The target, an OmpR/PhoB-type domain-containing protein from Vibrio: MLMKREESIPKIANHVDDFKLPSKWVLNKKEFQSDTRIVRKQECGSIIGTLAEPHRKVLFYLYQNKGHVISKRVLKRVGWAGKAVTSASVLVAIYEIRRILDCRCIKTVSNEGYVLED

The starting design, an 81-residue minibinder: SEEARLLRIFKKIIDQAEEIVDTLSLFVSPKTKRALERELKDHDRKMEEVLDDRGLSLNEKVSRFQQNFNEFLAKVVKRLQ

Co-folded model of the target and the binder:
Amino acid sequence: MLMKREESIPKIANHVDDFKLPSKWVLNKKEFQSDTRIVRKQECGSIIGTLAEPHRKVLFYLYQNKGHVISKRVLKRVGWAGKAVTSASVLVAIYEIRRILDCRCIKTVSNEGYVLED
Amino acid sequence: SEEARLLRIFKKIIDQAEEIVDTLSLFVSPKTKRALERELKDHDRKMEEVLDDRGLSLNEKVSRFQQNFNEFLAKVVKRLQ
Repeated sequence: MLMKREESIPKIANHVDDFKLPSKWVLNKKEFQSDTRIVRKQECGSIIGTLAEPHRKVLFYLYQNKGHVISKRVLKRVGWAGKAVTSASVLVAIYEIRRILDCRCIKTVSNEGYVLED
Repeated sequence: SEEARLLRIFKKIIDQAEEIVDTLSLFVSPKTKRALERELKDHDRKMEEVLDDRGLSLNEKVSRFQQNFNEFLAKVVKRLQ
């Protein structure tokens, strides 16, 4: 039942990815608390904001695949699973993530997708 | 807020463009379908570029969203001829 089929569900396993999520994780000097989706400055604990659940799923997937270009189609599935959403959902998620991260770490690769880099 | 209004307009325009291509794709050749899908991708790219442009005011972004969509519509019409 684990998602090991490469062609059908590359790099993403809907159910498997959920159990790999740590309770807290760090990116770009910001701490992400998974159960509350609160984002804090690592150094002082000040709250920066919150990420909606689909946006947290998108960001964590990019984080797990740092350095790899991930398509909008894959990110749409990661954040919204079987829901009928448009590409706008992914574009808005990337925008909100960039605003909260306040860095240029997520790069757009024209006509291919997005990549998280340091 | 003004940013929430901006994102609502952004989403509406992207959704409309996607709906147009999805609908037309049911009635055109596979070649035309691929051409329309390329136009949609190009429109998405241009919309994202405007959204991320720190040098534009919110009102300028809305104006550019509309301009991008009008240009997309013109290209779709041309592909159907």

The site centred on a target helix running from Ser87 to Arg99, where Ala88, Leu91, Val92, Ile94 and Tyr95 formed a largely hydrophobic surface. Thr86, Ser87 and Lys72 made a polar border at one end, Arg98 and Arg99 a positive one at the other, and the strand residues Thr108 and Tyr114 lay alongside. The binder covered this site with its first two helices.

All structures here were computed, and every statement about binding rests on a prediction rather than a measurement. Each mutant was built on, and compared with, the best design so far, called the template.

## Mutant 1: Glu18Ile

The Glu18Ile mutant's predicted affinity was far lower than the template's. In binder helix 1, Glu18 had rested against target Thr86 and hydrogen-bonded to the backbone of Ser87. An isoleucine side chain cannot make that bond, which may explain the loss, but the mutant could not be placed reliably on the target, so its contacts were unknown.

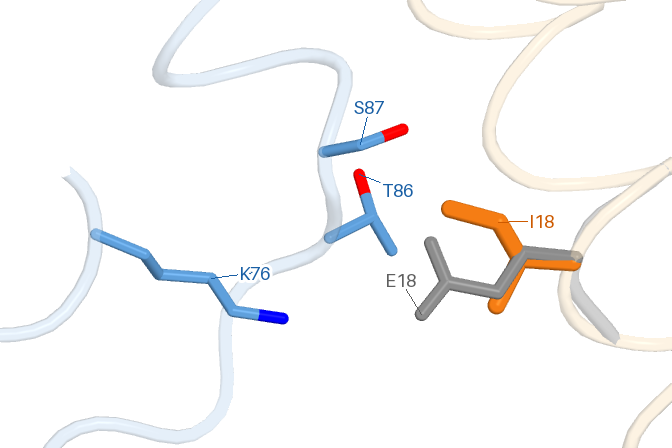
Glu18Ile laid onto the template's pose near target Lys76, Thr86 and Ser87, with the old side chain gray, the new one orange and target residues blue. Throughout, dashed lines are the polar contacts of just the one model drawn; the discussion ignores those that don't recur across predictions.

## Mutant 2: Glu3Ile

The computed result for Glu3Ile was essentially unaltered binding. Near the start of helix 1, Glu3 had lain against target Tyr95 and Arg99, with a hydrogen bond to the first and a salt bridge to the second. Isoleucine only grazed them, while binder Leu7 gained contact with target Glu96. Those polar links apparently added little, as is common where water competes for them. The template kept Glu3.

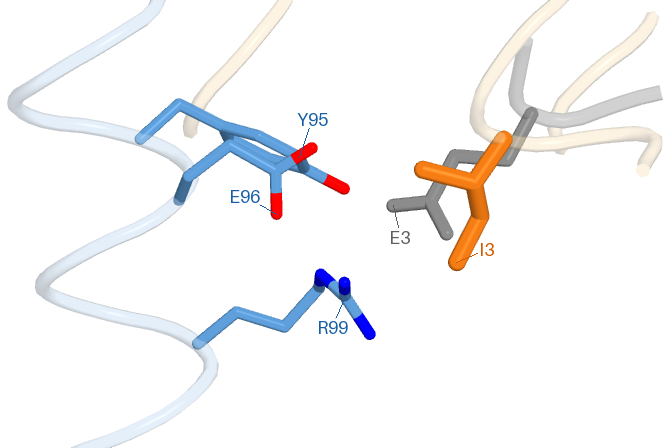
Glu3Ile with target Tyr95, Glu96 and Arg99.

## Mutant 3: Lys41Ser

The Lys41Ser mutant was predicted to be a stronger binder than the template. At this helix 2 position, lysine and serine alike made only glancing contact with target Asn111, so the contacts did not explain the gain. Removing a positive charge may have suited a site already rich in basic residues. This mutant became the template.

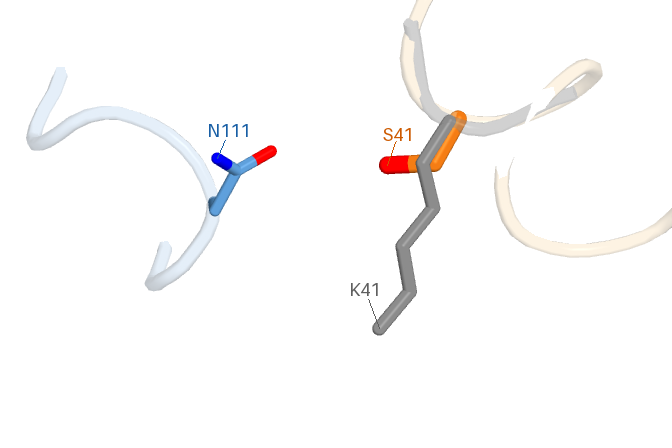
Lys41Ser beside target Asn111.

## Mutant 4: Glu3Trp and Lys11Tyr

For Glu3Trp with Lys11Tyr, modelled binding was far lower. In the template's first helix, Glu3 had engaged target Tyr95 and Arg99, and Lys11 had leaned on Ala88. No dependable arrangement emerged for the mutant. The bulky aromatic rings may have kept the helix from seating, though neither change could be blamed alone, and both were dropped.

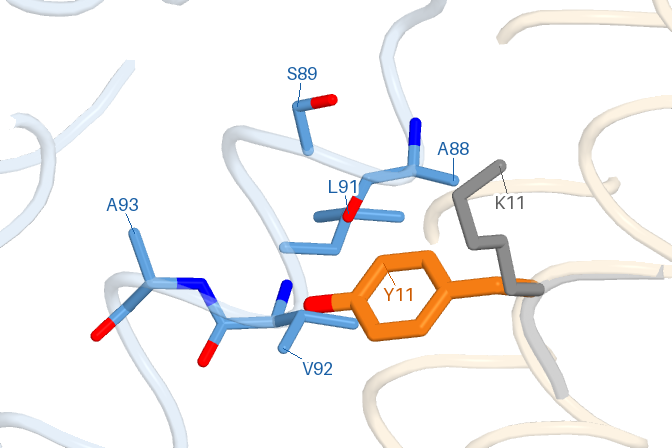
Lys11Tyr laid onto the template's pose, with target Ala88, Ser89, Leu91, Val92 and Ala93.

## Mutant 5: Arg54Lys

Carrying Arg54Lys, the binder formed a predicted interaction that roughly matched the template's. This binder loop residue only brushed target Asp102, before and after. The change preserved a long, positive side chain at the rim, probably leaving its surroundings much as they were. Arg54 stayed.

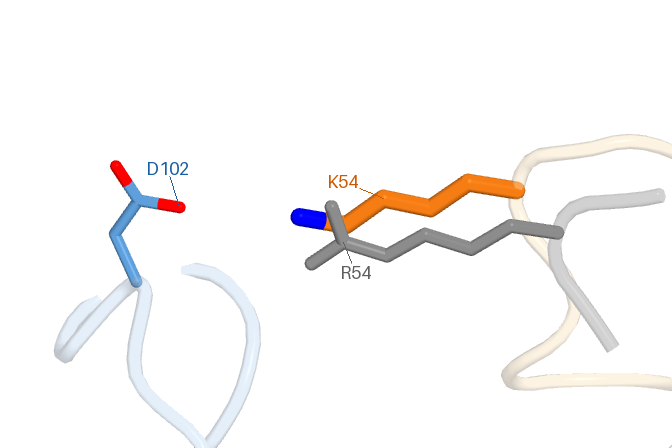
Arg54Lys beside target Asp102.

## Mutant 6: Lys11Arg and Ile14Val

Relative to the template, Lys11Arg with Ile14Val made a better binder in the prediction. Both helix 1 positions kept their contact with target Ala88, and Val14 also met Leu91. In helix 2, binder Asp44 lost its hydrogen bond to target Ser87, and binder Glu48 lost its contact with Leu91.

That a smaller side chain gained a partner suggested the helices had settled a little differently, but the effects of the two changes could not be separated. Both were carried forward in the new template.

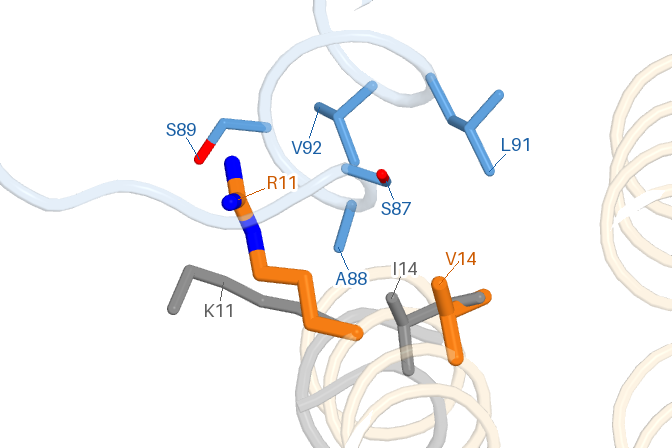
Lys11Arg and Ile14Val with target Ser87, Ala88, Ser89, Leu91 and Val92.

## Mutant 7: Ser41Met

The Ser41Met mutant's computed affinity seemed about the same as the template's. In the updated template, Ser41 hydrogen-bonded to target Asn111, whereas methionine scarcely reached it. The bond thus looked dispensable, and the earlier gain here may have owed more to losing lysine than to acquiring serine. Ser41 was retained.

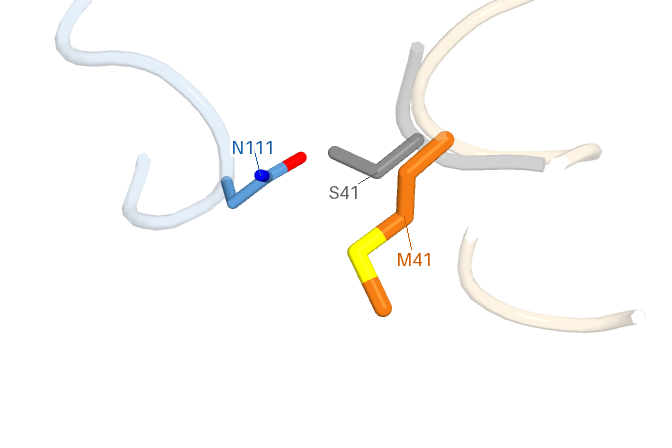
Ser41Met beside target Asn111.

## Mutant 8: Glu3Gly and Asp44Ala

Weaker binding was computed for Glu3Gly with Asp44Ala. Gly3 kept no lasting contact, giving up the links to target Tyr95 and Arg99. In helix 2, Asp44 had formed a salt bridge with target Lys72 and sat against Leu91, and alanine hardly met either. Elsewhere, binder Glu18 gained a hydrogen bond to target Ser87, while binder Glu48 lost its bond to Thr108.

Since position 3 had tolerated isoleucine, the lost Lys72 bridge was a plausible cause. However, glycine also tends to destabilize helices, and neither change was tested alone. Neither was kept.

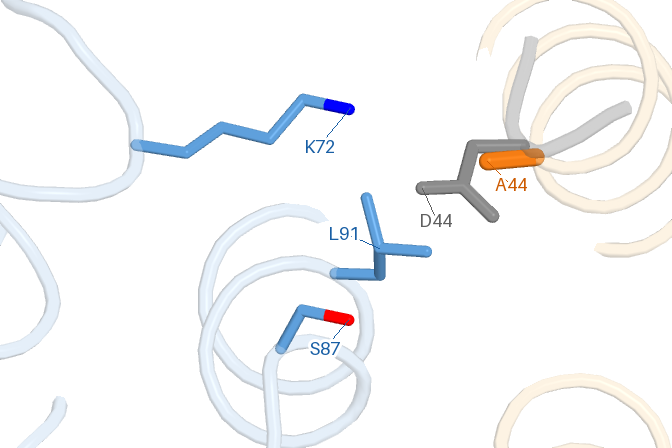
Asp44Ala with target Lys72, Ser87 and Leu91.

## Mutant 9: Glu48Phe

The Glu48Phe mutant was modelled as a far weaker binder than the template. From helix 2, Glu48 had made a salt bridge with target Arg98, hydrogen-bonded to Thr108 and Tyr114, and rested on that tyrosine. Phenylalanine instead lay against Leu91, Ile94, Tyr95 and Arg98, and binder Val14 lost touch with target Leu91. The new hydrophobic contact apparently could not make up for abandoned polar partners and disturbed packing nearby. The template was unchanged.

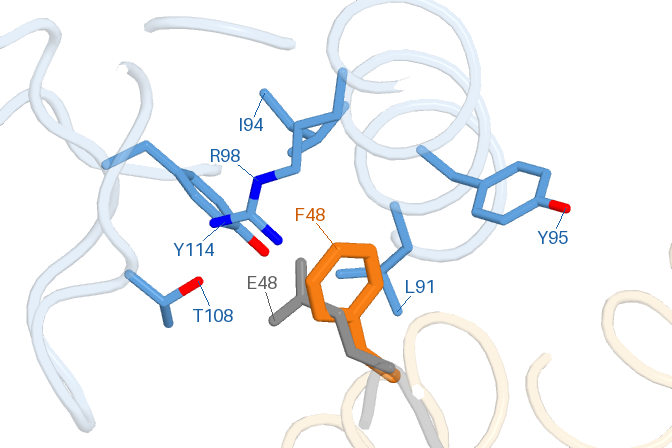
Glu48Phe with target Leu91, Ile94, Tyr95, Arg98, Thr108 and Tyr114.

## Mutant 10: Arg11Ala

For Arg11Ala, predicted binding was much lower. Binder Arg11 had covered target Ala88, which the short alanine could only skim. Arginine and lysine both have long aliphatic stems that can shield a small hydrophobic residue, so reach probably mattered here, although this contact alone hardly explained so large a drop. Arg11 stayed.

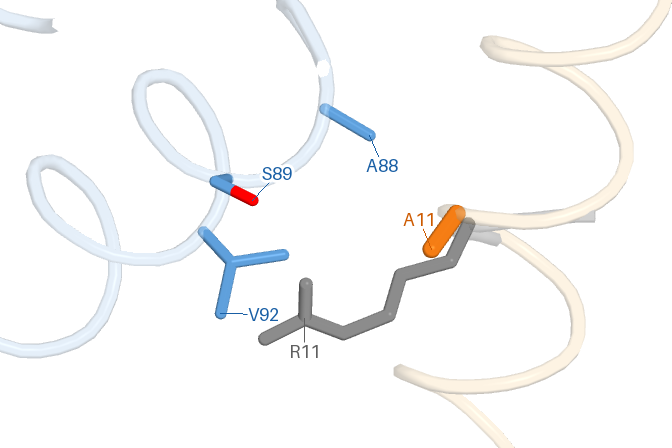
Arg11Ala with target Ala88, Ser89 and Val92.

## Mutant 11: Glu3Asp

With Glu3Asp, the binder's computed interaction was about as strong as the template's. Aspartate kept the charge but, being a methylene shorter, lost the salt bridge to target Arg99 and the hydrogen bond to Tyr95, which it now touched only lightly. Those bonds again appeared optional. The change was not adopted.

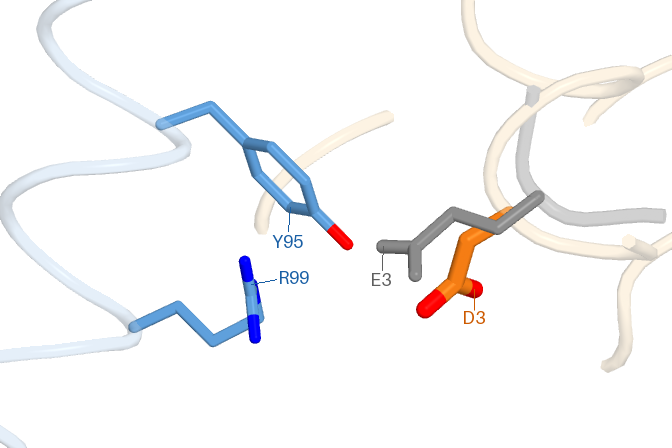
Glu3Asp with target Tyr95 and Arg99.

## Mutant 12: Asp15Ile and Glu18Arg

Compared with the template, Asp15Ile with Glu18Arg gave a far poorer predicted binder. Both helix 1 acids had contacted target Thr86, with Asp15 hydrogen-bonding to it and Glu18 to the backbone of Ser87. The mutant had no trustworthy bound structure.

Carboxylates suit the start of a helix, where backbone NH groups are exposed, and neither new side chain could serve as the same kind of acceptor. That reading agreed with Glu18Ile, though the share due to Asp15Ile remained unknown. Both acids were kept.

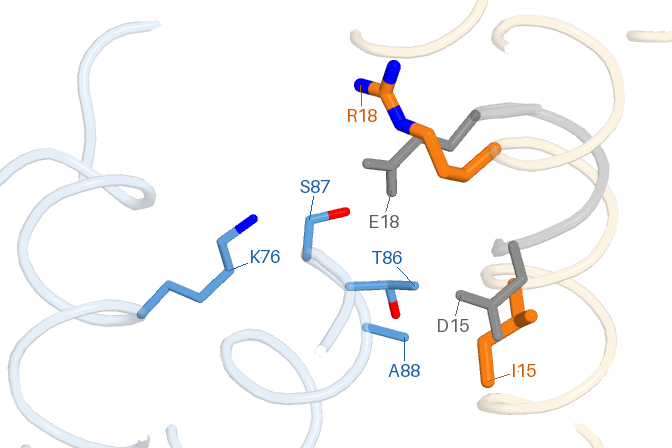
Asp15Ile and Glu18Arg with target Lys76, Thr86, Ser87 and Ala88.

## Mutant 13: Glu3Gln

The Glu3Gln mutant's expected affinity was much the same as the template's. Glutamine preserved the hydrogen bond to target Tyr95 and lay against both Tyr95 and Arg99, but could not form the salt bridge. A negative charge at binder position 3 therefore seemed unnecessary. With no gain, the template stood.

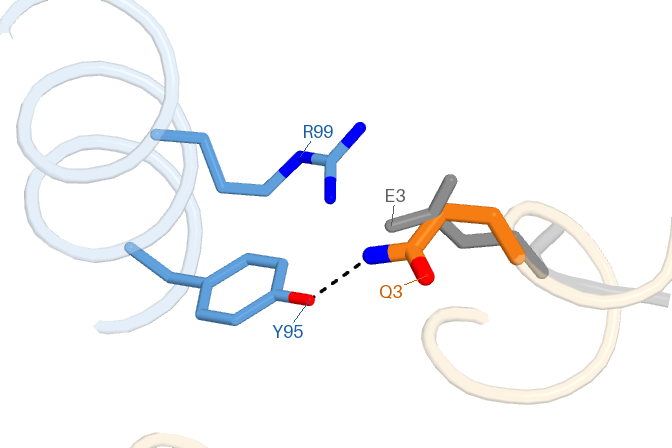
Glu3Gln with target Tyr95 and Arg99.

## Mutant 14: Glu48Gln

The calculation for Glu48Gln predicted tighter binding. Glutamine gave up the salt bridge to target Arg98 and the hydrogen bond to Thr108, but kept both the bond and the packing with Tyr114. It also hydrogen-bonded to the backbone of Leu91 and nestled against Leu91 and Ile94.

An amide can donate a hydrogen bond as well as accept one, and it costs less to bury than a carboxylate. Glutamine thus probably suited this partly hydrophobic spot while retaining the polar bonding that phenylalanine lacked. This mutant became the template.

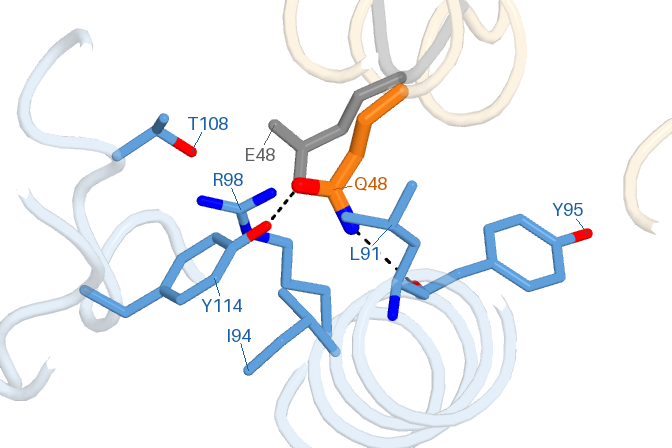
Glu48Gln with target Leu91, Ile94, Tyr95, Arg98, Thr108 and Tyr114.

## Mutant 15: Leu51Trp

The Leu51Trp mutant was predicted to be a much weaker binder than the template. Leu51, late in helix 2, had made a hydrophobic contact with target Tyr95. The mutant's position on the target was too uncertain to read contacts from, but the much larger indole may simply not have fitted. Leu51 stayed.

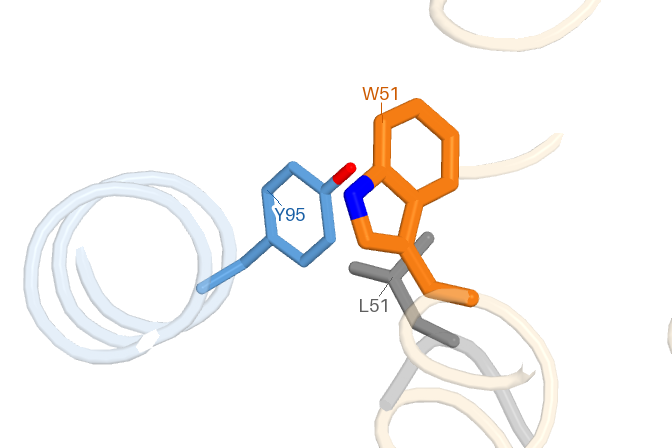
Leu51Trp beside target Tyr95.

## Mutant 16: Asp42Thr

For Asp42Thr, computed binding held roughly steady. Both side chains at this helix 2 position had only marginal contact with target Asn111. The aspartate had no salt bridge or hydrogen bond with the target to lose, which likely explained the tolerance. The template kept Asp42.

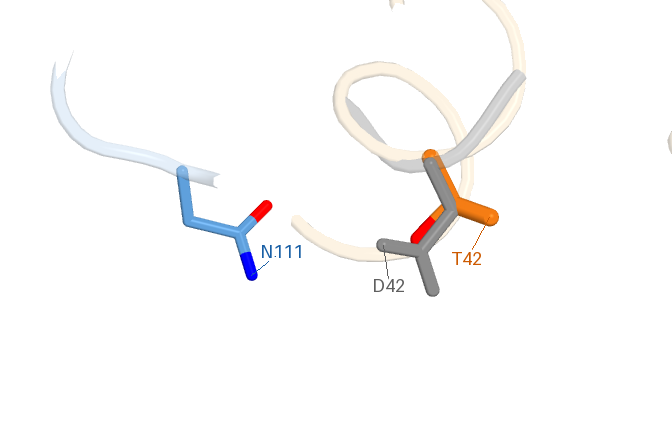
Asp42Thr beside target Asn111.

## Mutant 17: Gln48Trp

Carrying Gln48Trp, the binder formed a far weaker modelled interaction than the template did. Gln48 had fitted among target Leu91, Ile94 and Tyr114, bonding to the Leu91 backbone and to Tyr114. Tryptophan yielded no credible placement. Together with the phenylalanine result, this suggested that a large ring could not stand in for a slim, polar side chain here. Gln48 was retained.

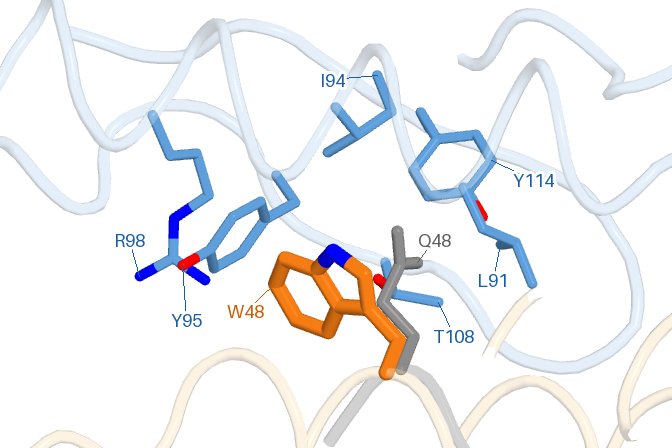
Gln48Trp with target Leu91, Ile94, Tyr95, Arg98, Thr108 and Tyr114.

## The best design and what the predictions favored

Mutant 14 ranked best overall, with far better predicted binding than the start and a confidently modelled interface. It carried Lys11Arg, Ile14Val, Lys41Ser and Glu48Gln.

Its sequence: SEEARLLRIFRKIVDQAEEIVDTLSLFVSPKTKRALERELSDHDRKMQEVLDDRGLSLNEKVSRFQQNFNEFLAKVVKRLQ

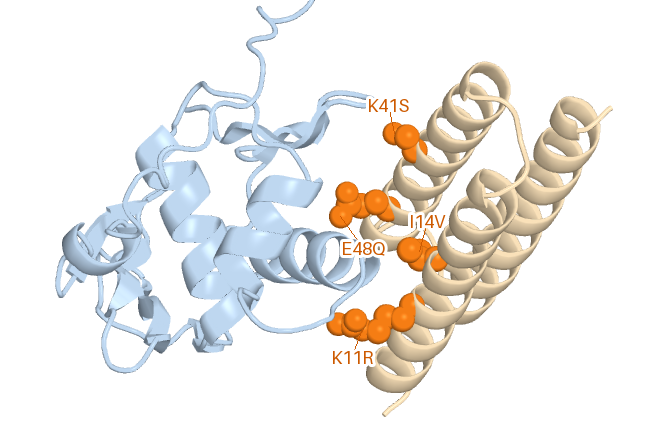
The whole final complex, with the target pale blue, the binder pale orange and the side chains that differ from the start as orange spheres.

The predictions favored close-fitting cover for the target's hydrophobic helix face. Binder Leu7, Phe10, Val14 and Leu51 supplied it across target Ala88, Leu91, Val92 and Tyr95, although Leu7 and Phe10 were never varied. Binder position 11 favored a long side chain, with arginine finally spanning target Ala88 and Val92 and hydrogen-bonding to Ser89. Position 48 did best with a neutral amide.

Around that core, the favored designs kept binder Asp15 and Glu18 facing target Thr86 and Ser87, and Asp44 paired with target Lys72. Binder Asp52, also never varied, bridged to target Arg98. Serine or methionine appeared preferable to lysine at binder position 41, while positions 3, 42 and 54 tolerated the single changes tried.

The predictions argued against large aromatic side chains at binder positions 48 and 51, against trimming position 11 to alanine, and against removing the hydrogen-bond acceptor at position 18.